A phenylalanine sits at the middle of this site on the flagellar protein FliJ from Endozoicomonas, with leucine, methionine and tyrosine side chains nearby and polar residues around them. Facing it is a 64-residue minibinder made of two helices joined by a loop. Every structure here is computed, and every effect on binding comes from a calculation on the modelled interface, not from an experiment.

Target sequence: MTSVKLLTRWLQMQQLRYDKALSQAMQARNEFQKQQQQLDYLQQVQSDYNCAEGTTMKSVNLAGRKNFQQLVQDMSDKQNVQVKQVEEKWKNLTEKLIAEKKKLKSLEKLLDRQVKKEQRKTNQAEAKALDEWQANRHTEKTD

Starting binder: MSEEEELRRLERLERLLRRLRPLQVYMSSSEGPEYSNRESREAVAEVARAVRREVRRLARRLRR

Computed backbone of the complex, before any changes:
């Protein structure tokens, strides 16, 4: 297997690794957005309730009001923990994606250099063969 | 309170009522066990009933 063929195979493998890392980072970003939207929803429920608590909530006894407030707060706290966890996962996968992209760029440059090196060798071999053919032409051609 | 202010209050309460519905559904489902105990469901139900009563009251007042 030639050096160009070997490098081409490595580039194909690195492309697959990059594509996988991209898919994983995008999935983690989408999960983060979904979890953030759920947190925003819970915070909106809290805000709307606080604005309505005055006269609207007079028929709800004190224990009921406290239980509702505590319930939504507990949900918000747990959701915030979840949001931070998925954000960290997304950050880590993004760092991995950047690293895989750098590896891909490095292999592309290495392949380009090897292709040019092999083309120069081919050009030099063809020039040498032509020179030898011309030299032999002058010594062998009689009749 | 002006009619405009009562309309704004009605809109806010209707928004709250709409947001409480998915919470009630989730708490009644098999996928929401942590917050599906009787006391938590009763707390949300009491708030929803209070909001619905006030929405009906304001809507009747504004129609007159």
């Amino acid at each position: 297997m030639t050096s160009v063929k070997l490098l081409t195979r490595w580039l194909q493998m690195q492309q697959l690794r990059y594509d996988k890392a991209l898919s994983q980072a995008m999935q983690a970003r989408n999960e983060f957005q979904k979890q953030q939207q759920q947190l925003d929803y819970l915070q909106q429920v809290q805000s709307d309730y606080n604005c309505a608590e005055g006269t609207t909530m007079k028929s709800v006894n004190l224990a009921g009001r406290k239980n509702f407030q505590q319930l939504v707060q507990d949900m918000s706290d747990k959701q915030n923990v979840q949001v931070k966890q998925v954000e960290e996962k997304w950050k880590n996968l993004t760092e991995k994606l950047i690293a895989e992209k750098k590896k891909l760029k490095s292999l592309e440059k290495l392949l380009d250099r090897q292709v040019k090196k092999e083309q120069r060798k081919t050009n030099q071999a063809e020039a040498k063969a032509l020179d030898e053919w011309q030299a032999n032409r002058h010594t062998e051609k009689t009749d | 309170m002006s009619e405009e202010e009562e309309l704004r209050r009605l809109e806010r309460l209707e928004r709250l009522l709409r947001r409480l519905r998915p919470l009630q559904v989730y708490m009644s489902s098999s996928e929401g066990p942590e917050y599906s105990n009787r006391e938590s469901r009763e707390a949300v139900a009491e708030v929803a009933r209070a909001v619905r009563r006030e929405v009906r009251r304001l809507a009747r007042r504004l129609r007159r």

Each mutant is made from the best design so far, called the template, and compared with it. Mutations are always in the binder.

Q: The binder's loop residue Y35 lies against target L71 and M75, and A43 in its second helix meets target N67 and F68. Would Y35V/A43L disrupt binding?

A: No, predicted binding looks undisturbed, and the template stays. V35 gives up the tyrosine's contacts and only grazes target K78, while L43 keeps the alanine's partners. The aromatic ring may be dispensable, or the leucine may offset its loss.

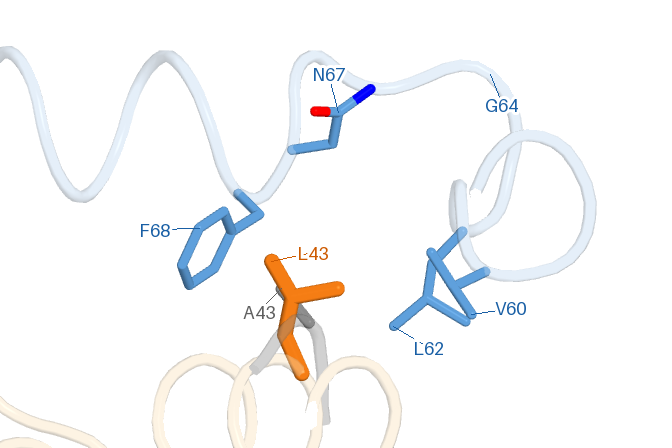
A43L beside target G64, N67 and F68, with the old side chain gray, the new one orange and target residues blue. Throughout, dashed lines are the polar contacts of just the one model drawn; the text counts only contacts that most of the models share.

Q: R19, in the first helix, lies along target Y41, Q44 and V45, hydrogen bonds to Q44 and, through backbone, to Y41, and forms a salt bridge with D48. What verdict would you give R19K?

A: Favourable; predicted binding goes up, and this becomes the template. K19 keeps everything but the Q44 hydrogen bond, while binder R15 loses its own bridge to D48. Lysine still offers a greasy stem with a positive tip, and may fit more neatly, but the contacts alone do not explain the gain.

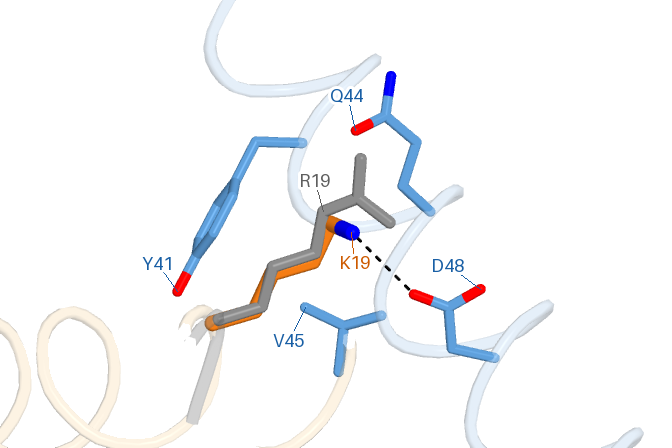
R19K with target Y41, Q44, V45 and D48.

Q: E39, in the second helix, hydrogen bonds to target N67. Could you let me know whether E39Q is likely to hurt the interaction?

A: No, the modelled interaction stays about the same, and the mutation is not kept. Q39 rests against N67 without the hydrogen bond, suggesting that neither the bond nor the negative charge matters much.

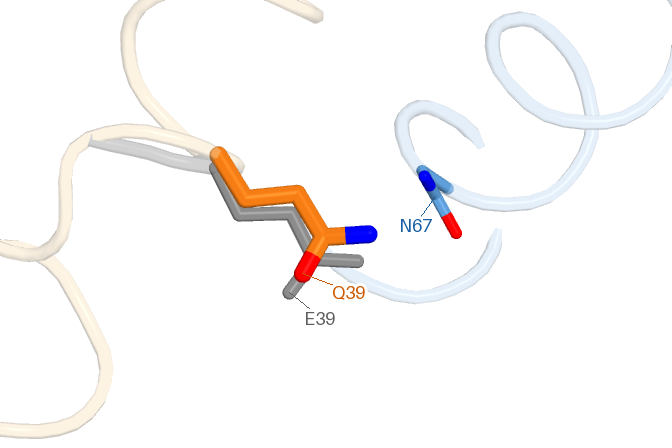
E39Q next to target N67.

Q: A43 touches target N67 and F68. Would A43L on its own disrupt binding?

A: No, computed binding hardly moves, so the template stands. L43 also reaches target G64. Binder L23, Y26 and Y35 gain contact with target Y41, Q38 and D74 respectively, while binder M27 leaves L71. There seems to be room for leucine, but no reward.

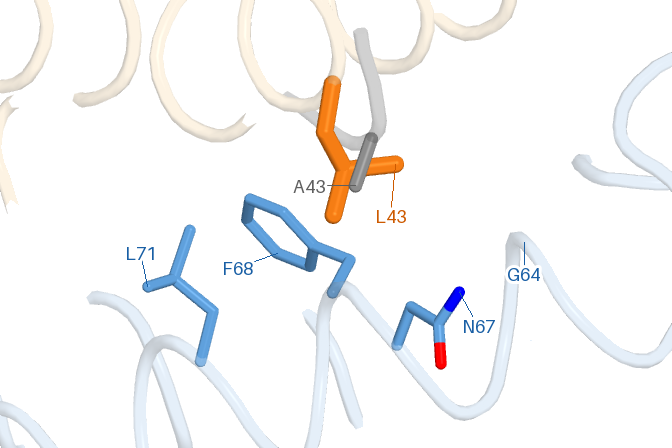
A43L among target G64, N67, F68 and L71.

Q: L23 touches target M75 and has a backbone hydrogen bond with Y41; Y35 covers L71 and M75; E39 bonds to N67; and A50 skims T56, M57, S59 and V60. What is your verdict on L23F/Y35E/E39D/A50R?

A: Unfavourable; predicted binding goes down, and the mutant is dropped. The binder adopts a different pose, with F23 against target Q38, L42, M75 and Q79, and R50 against V60 and L62, bonding to the N61 backbone. E35 and D39 find no lasting partner. The bulkier residues may force the move, though no single cause is isolated.

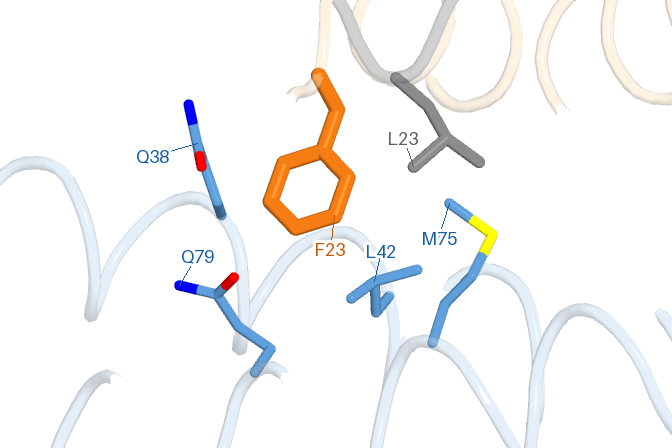
L23F with target Q38, L42, M75 and Q79, the old binder laid onto the new pose.

Q: P22, in the first helix, grazes target Y41, and E54, in the second, rests on target T56. Is P22R/E54D likely to hurt the interaction?

A: No, it is predicted to help, and both mutations enter the template. R22 lies against Y41, and the shorter D54 adds a hydrogen bond to T56. Binder L23 settles against Y41 and Y35 bonds to D74, though M27 leaves L71. Removing a proline may also steady the helix; the credit cannot be divided.

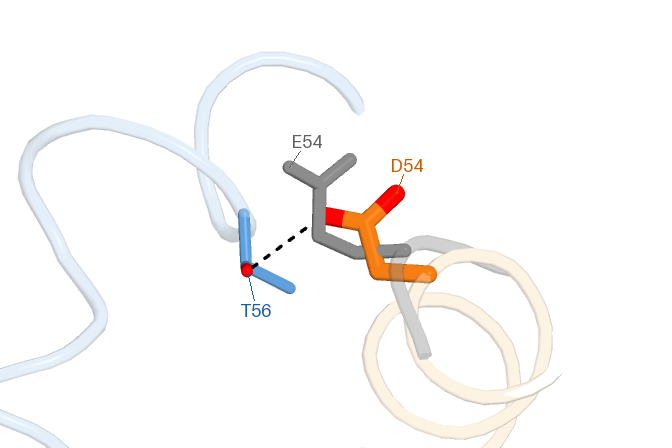
E54D beside target T56.

Q: L16 lies against target D48 and Y49, S40 against L71 and E46 against V60, while E39 now has no lasting contact. Would L16F/E39K/S40N/E46L disrupt binding?

A: No, it enhances predicted binding and becomes the template. F16 and N40 keep their predecessors' partners, K39 meets N67, and L46 only brushes V60, N61 and G64. Binder R22 gains a hydrogen bond to Q38, Y26 reaches M75, and M27 moves from M75 to L71, while the bonds from R9 to T55 and Y35 to D74 go. A broad ring beside target Y49 plausibly helps, but any of these mutations could contribute.

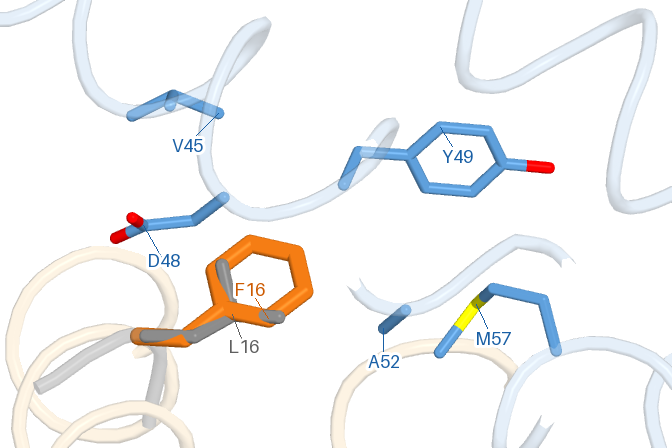
L16F with target V45, D48, Y49, A52 and M57.

Q: F16 covers target D48 and Y49, K19 spans Y41 to D48, L46 brushes the V60 region, and V47 nestles among Y49, M57 and F68. How would you judge F16N/K19R/L46A/V47L?

A: Very unfavourable; predicted binding falls sharply, and the template stays. The mutant cannot be placed reliably, so there are no contacts to read. Asparagine may suit the Y49 patch poorly, and leucine may crowd the valine's niche. Arginine at 19 is a weaker suspect, since the starting design accommodates it.

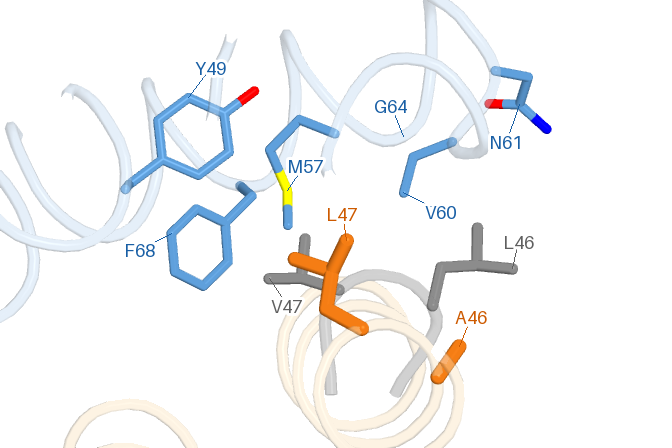
V47L and L46A near target Y49, M57, V60 and F68, the mutant laid onto the earlier design's pose.

Q: F16 and K19 both meet target D48, V51 skims T56 and M57, and D54 hydrogen bonds to T56. Could you tell me whether F16I/K19N/V51R/D54F is likely to hurt?

A: Yes, it is predicted to hurt badly and is discarded. The pose shifts. I16 still meets D48 and Y49, but N19 only bonds to Q44, and R51 and F54 engage nothing consistently. Binder R22 loses Q38, and L23 loses its Y41 bond and M75. New contacts from binder R9, R15 and L20 to T56, D48 and V45 fail to compensate. Losing lysine's reach and aspartate's hydrogen bond may loosen both helices.

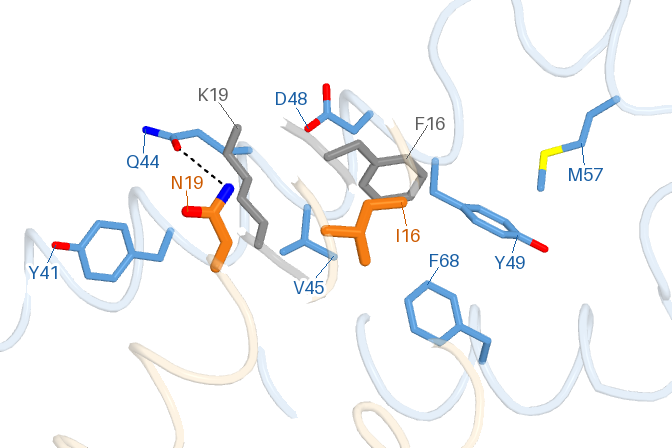
F16I and K19N with target Y41, Q44, V45, D48 and Y49.

Q: K19 bridges to target D48, M27 touches L71, A43 meets N67 and F68, and R53 hydrogen bonds to S59. Would K19Y/M27N/A43H/R53H disrupt binding?

A: Yes, predicted binding is severely disrupted, and the template stands. In a shifted pose, Y19, N27 and H53 have no lasting partners, while H43 bonds to N67 and touches G64 but misses F68. Binder F16 leaves D48 and Y49, R9 trades T56 for D48 and C51, and R12 bridges to D48. Removing K19 is a plausible cause, though not an isolated one.

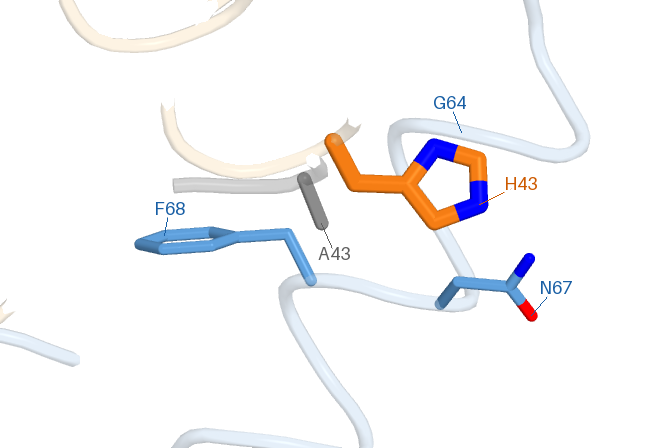
A43H with target G64, N67 and F68.

Q: E3, near the start of the first helix, makes no lasting contact with the target. What verdict would you give E3R?

A: Neutral; predicted binding is flat, and E3 stays. R3 finds no partner either, so the reversed charge is probably too remote to matter.

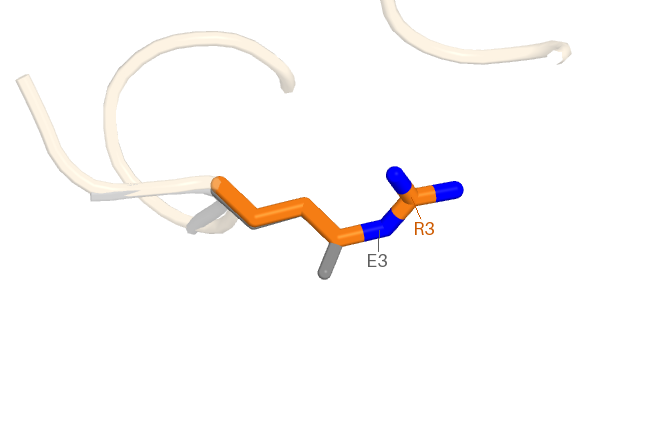
E3R, with no target residue close enough to draw.

Q: R15 now only grazes target D48, and A50 skims T56, M57, S59 and V60. Is R15L/A50H likely to hurt the interaction?

A: No, the computed interaction stays much the same, and neither is kept. L15 still grazes D48, while H50 lies against S59 and V60 and bonds to S59. Binder L46 closes on V60, but V47 loses Y49, so gains at the rim may be cancelled nearer the core.

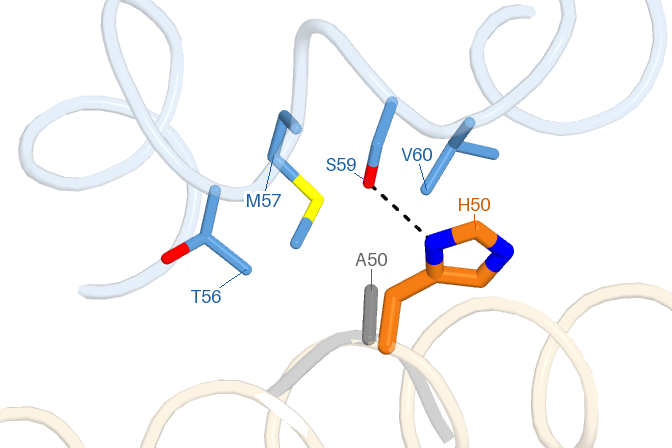
A50H with target T56, M57, S59 and V60.

Q: R21 in the first helix and A59 in the second have no regular partner on the target. Would R21E/A59E disrupt binding?

A: No, modelled binding looks undisturbed, and the template is unchanged. Neither glutamate engages the target, so their charges presumably face solvent.

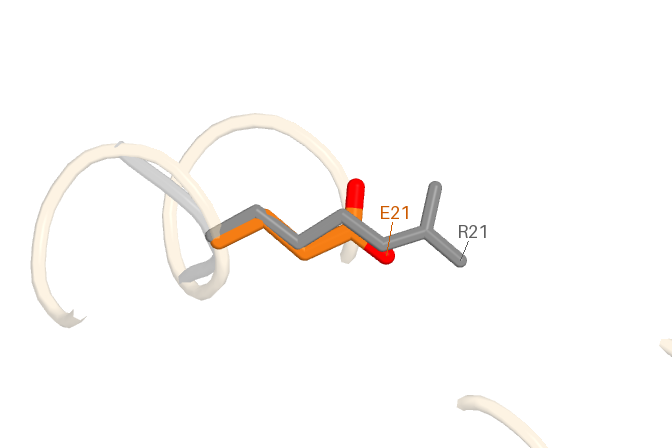
R21E, with no target residue within drawing range.

Q: R9 and D54 hydrogen bond to target T56, R22 bonds to Q38 and lies against Y41, and A50 skims the stretch from T56 to V60. What is your verdict on R9K/R22Y/A50I/D54E?

A: Very unfavourable; predicted binding drops steeply, and the mutant is set aside. K9 merely brushes T55 and T56, while Y22 and E54 keep touching Y41 and T56 but lose their hydrogen bonds. I50 presses against T56, M57 and V60. Binder M27 leaves L71, and K39 and A43 leave N67. These conservative-looking swaps and added bulk together seem to cost more in polar contacts than they return in packing.

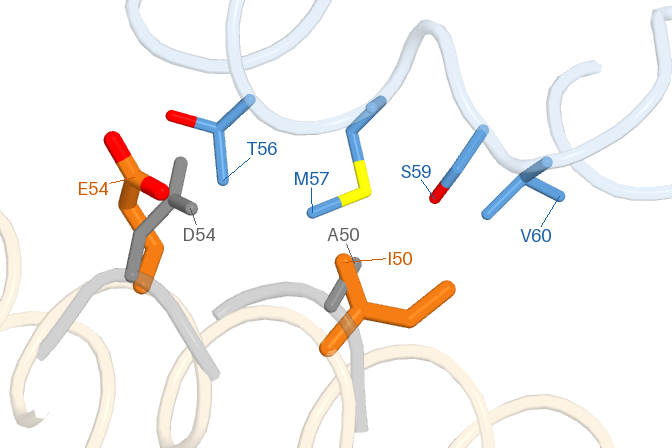
A50I and D54E with target T56, M57, S59 and V60.

Q: F16 covers target D48 and Y49, R22 engages Q38 and Y41, N40 touches L71, and V44 meets F68. Could you let me know whether F16L/R22M/N40L/V44I is likely to hurt?

A: Yes, the predicted harm is large, and the template stays. No dependable pose emerges. Leucine at 16 served in earlier templates, so it is unlikely to be the whole cause. Isoleucine may crowd F68, and methionine cannot reproduce arginine's bond to Q38, but these remain guesses.

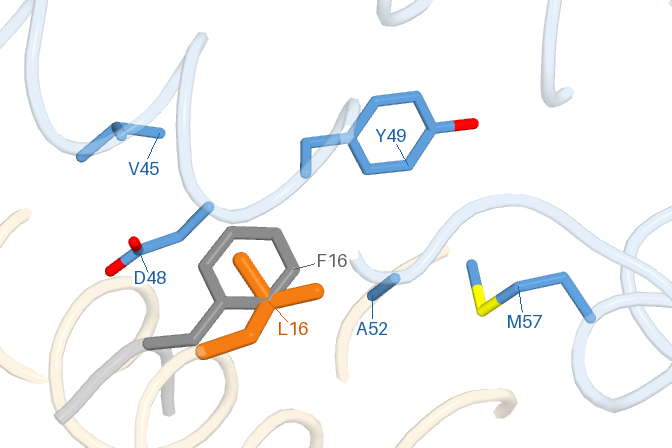
F16L with target V45, D48, Y49, A52 and M57.

Q: L7, early in the first helix, and A59, late in the second, make no sustained target contact. Would L7E/A59E disrupt binding?

A: No, predicted binding is about level, and neither is adopted. Both glutamates stay clear of the interface, which probably explains the indifference.

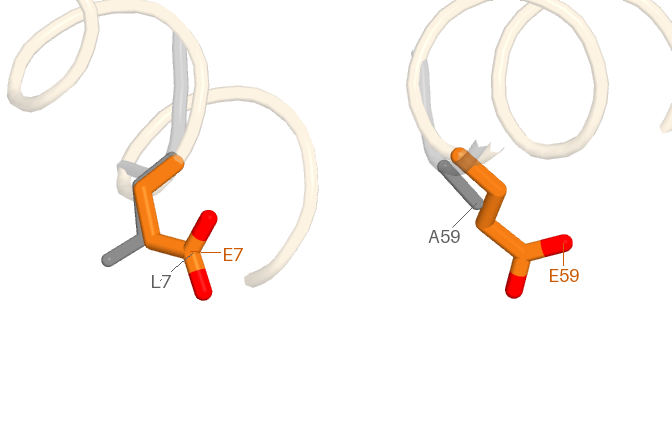
L7E, with no target residue near enough to show.

Q: S36 in the loop and R63 near the binder's end have no lasting target partners. How would you judge S36G/R63A?

A: Neutral; computed binding is flat, and the template stands. G36 and A63 gain no contacts, and trimming these side chains apparently removes nothing the interface uses.

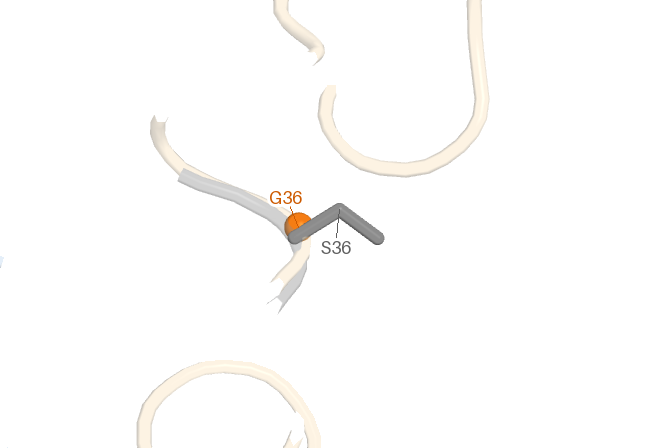
S36G, with no target residue close enough to draw.

Q: Loop residue E34 forms a salt bridge with target K78, and R53 hydrogen bonds to S59. Is E34K/R53L likely to hurt the interaction?

A: No, the predicted interaction stays about the same, and the template is retained. Both contacts vanish, while binder R9 bonds to T55 and M27 touches M75. Exposed polar pairs compete with water, so these may be worth little, or the new contacts may make up for them.

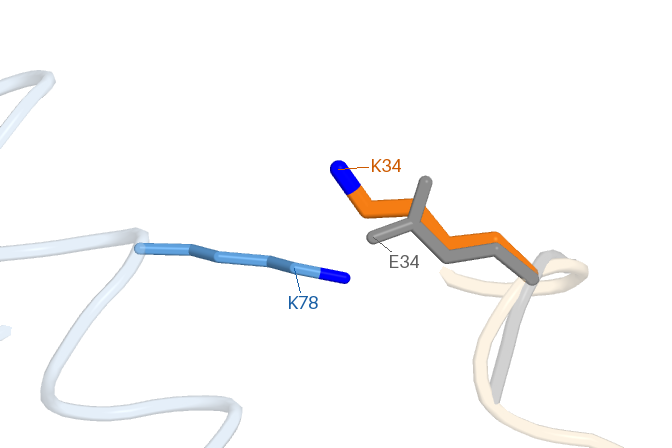
E34K beside target K78.

Q: A50, within the second helix, skims target T56, M57, S59 and V60. Would A50P disrupt binding?

A: No, predicted binding looks undisturbed, and A50 stays. P50 rests on V60, while binder K39, A43 and R53 lose N67, F68 and S59 respectively. Proline usually strains a helix, and the contacts do not explain why it is tolerated here.

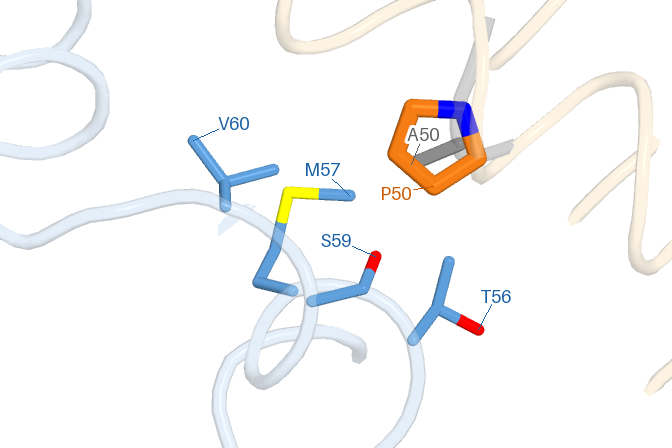
A50P with target T56, M57, S59 and V60.

The best design overall carries L16F/R19K/P22R/E39K/S40N/E46L/E54D. Its interface is modelled with confidence, and its predicted binding is far better than the starting design's.

Final binder: MSEEEELRRLERLERFLRKLRRLQVYMSSSEGPEYSNRKNREAVALVARAVRRDVRRLARRLRR

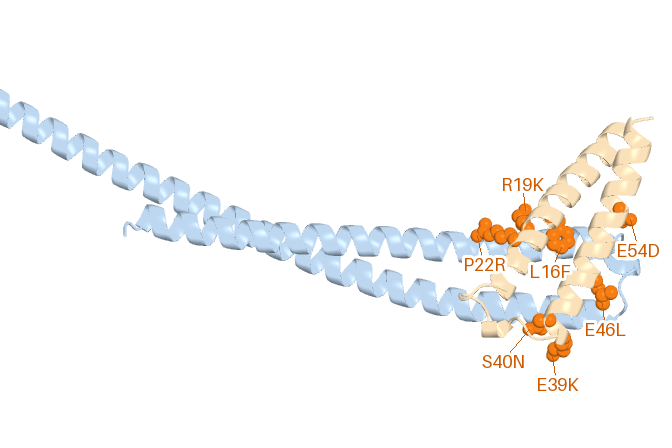
The final complex, with the target pale blue, the binder pale orange and side chains that differ from the start as orange spheres.

The predictions favour a hydrophobic core in which binder L20, A43, V44 and V47 surround target F68, with V47 also reaching Y49 and M57. F16 covers Y49, and L23, Y26, M27, Y35 and N40 line the L71 and M75 patch. Position 43 accepts alanine or leucine, while valine is the safer choice at 44 and 47.

Around that core they favour polar side chains of the right reach. Lysine at 19, which lies along target Y41, Q44 and V45 and pairs with D48, is the only improvement shown in isolation. Arginine at 22 for Q38 and Y41, and arginine at 9 and aspartate at 54 for T56, have support only in combination with other changes.

They argue against replacing K19 with a short or aromatic residue, making position 16 small and polar, enlarging the valines facing F68, or giving up the T56 hydrogen bonds, although each warning comes from mutants with several changes. Little predicted binding is gained by adding bulk at 50 or altering remote positions such as 3, 7, 21, 36, 59 and 63, and the links to target K78 and S59 appear dispensable.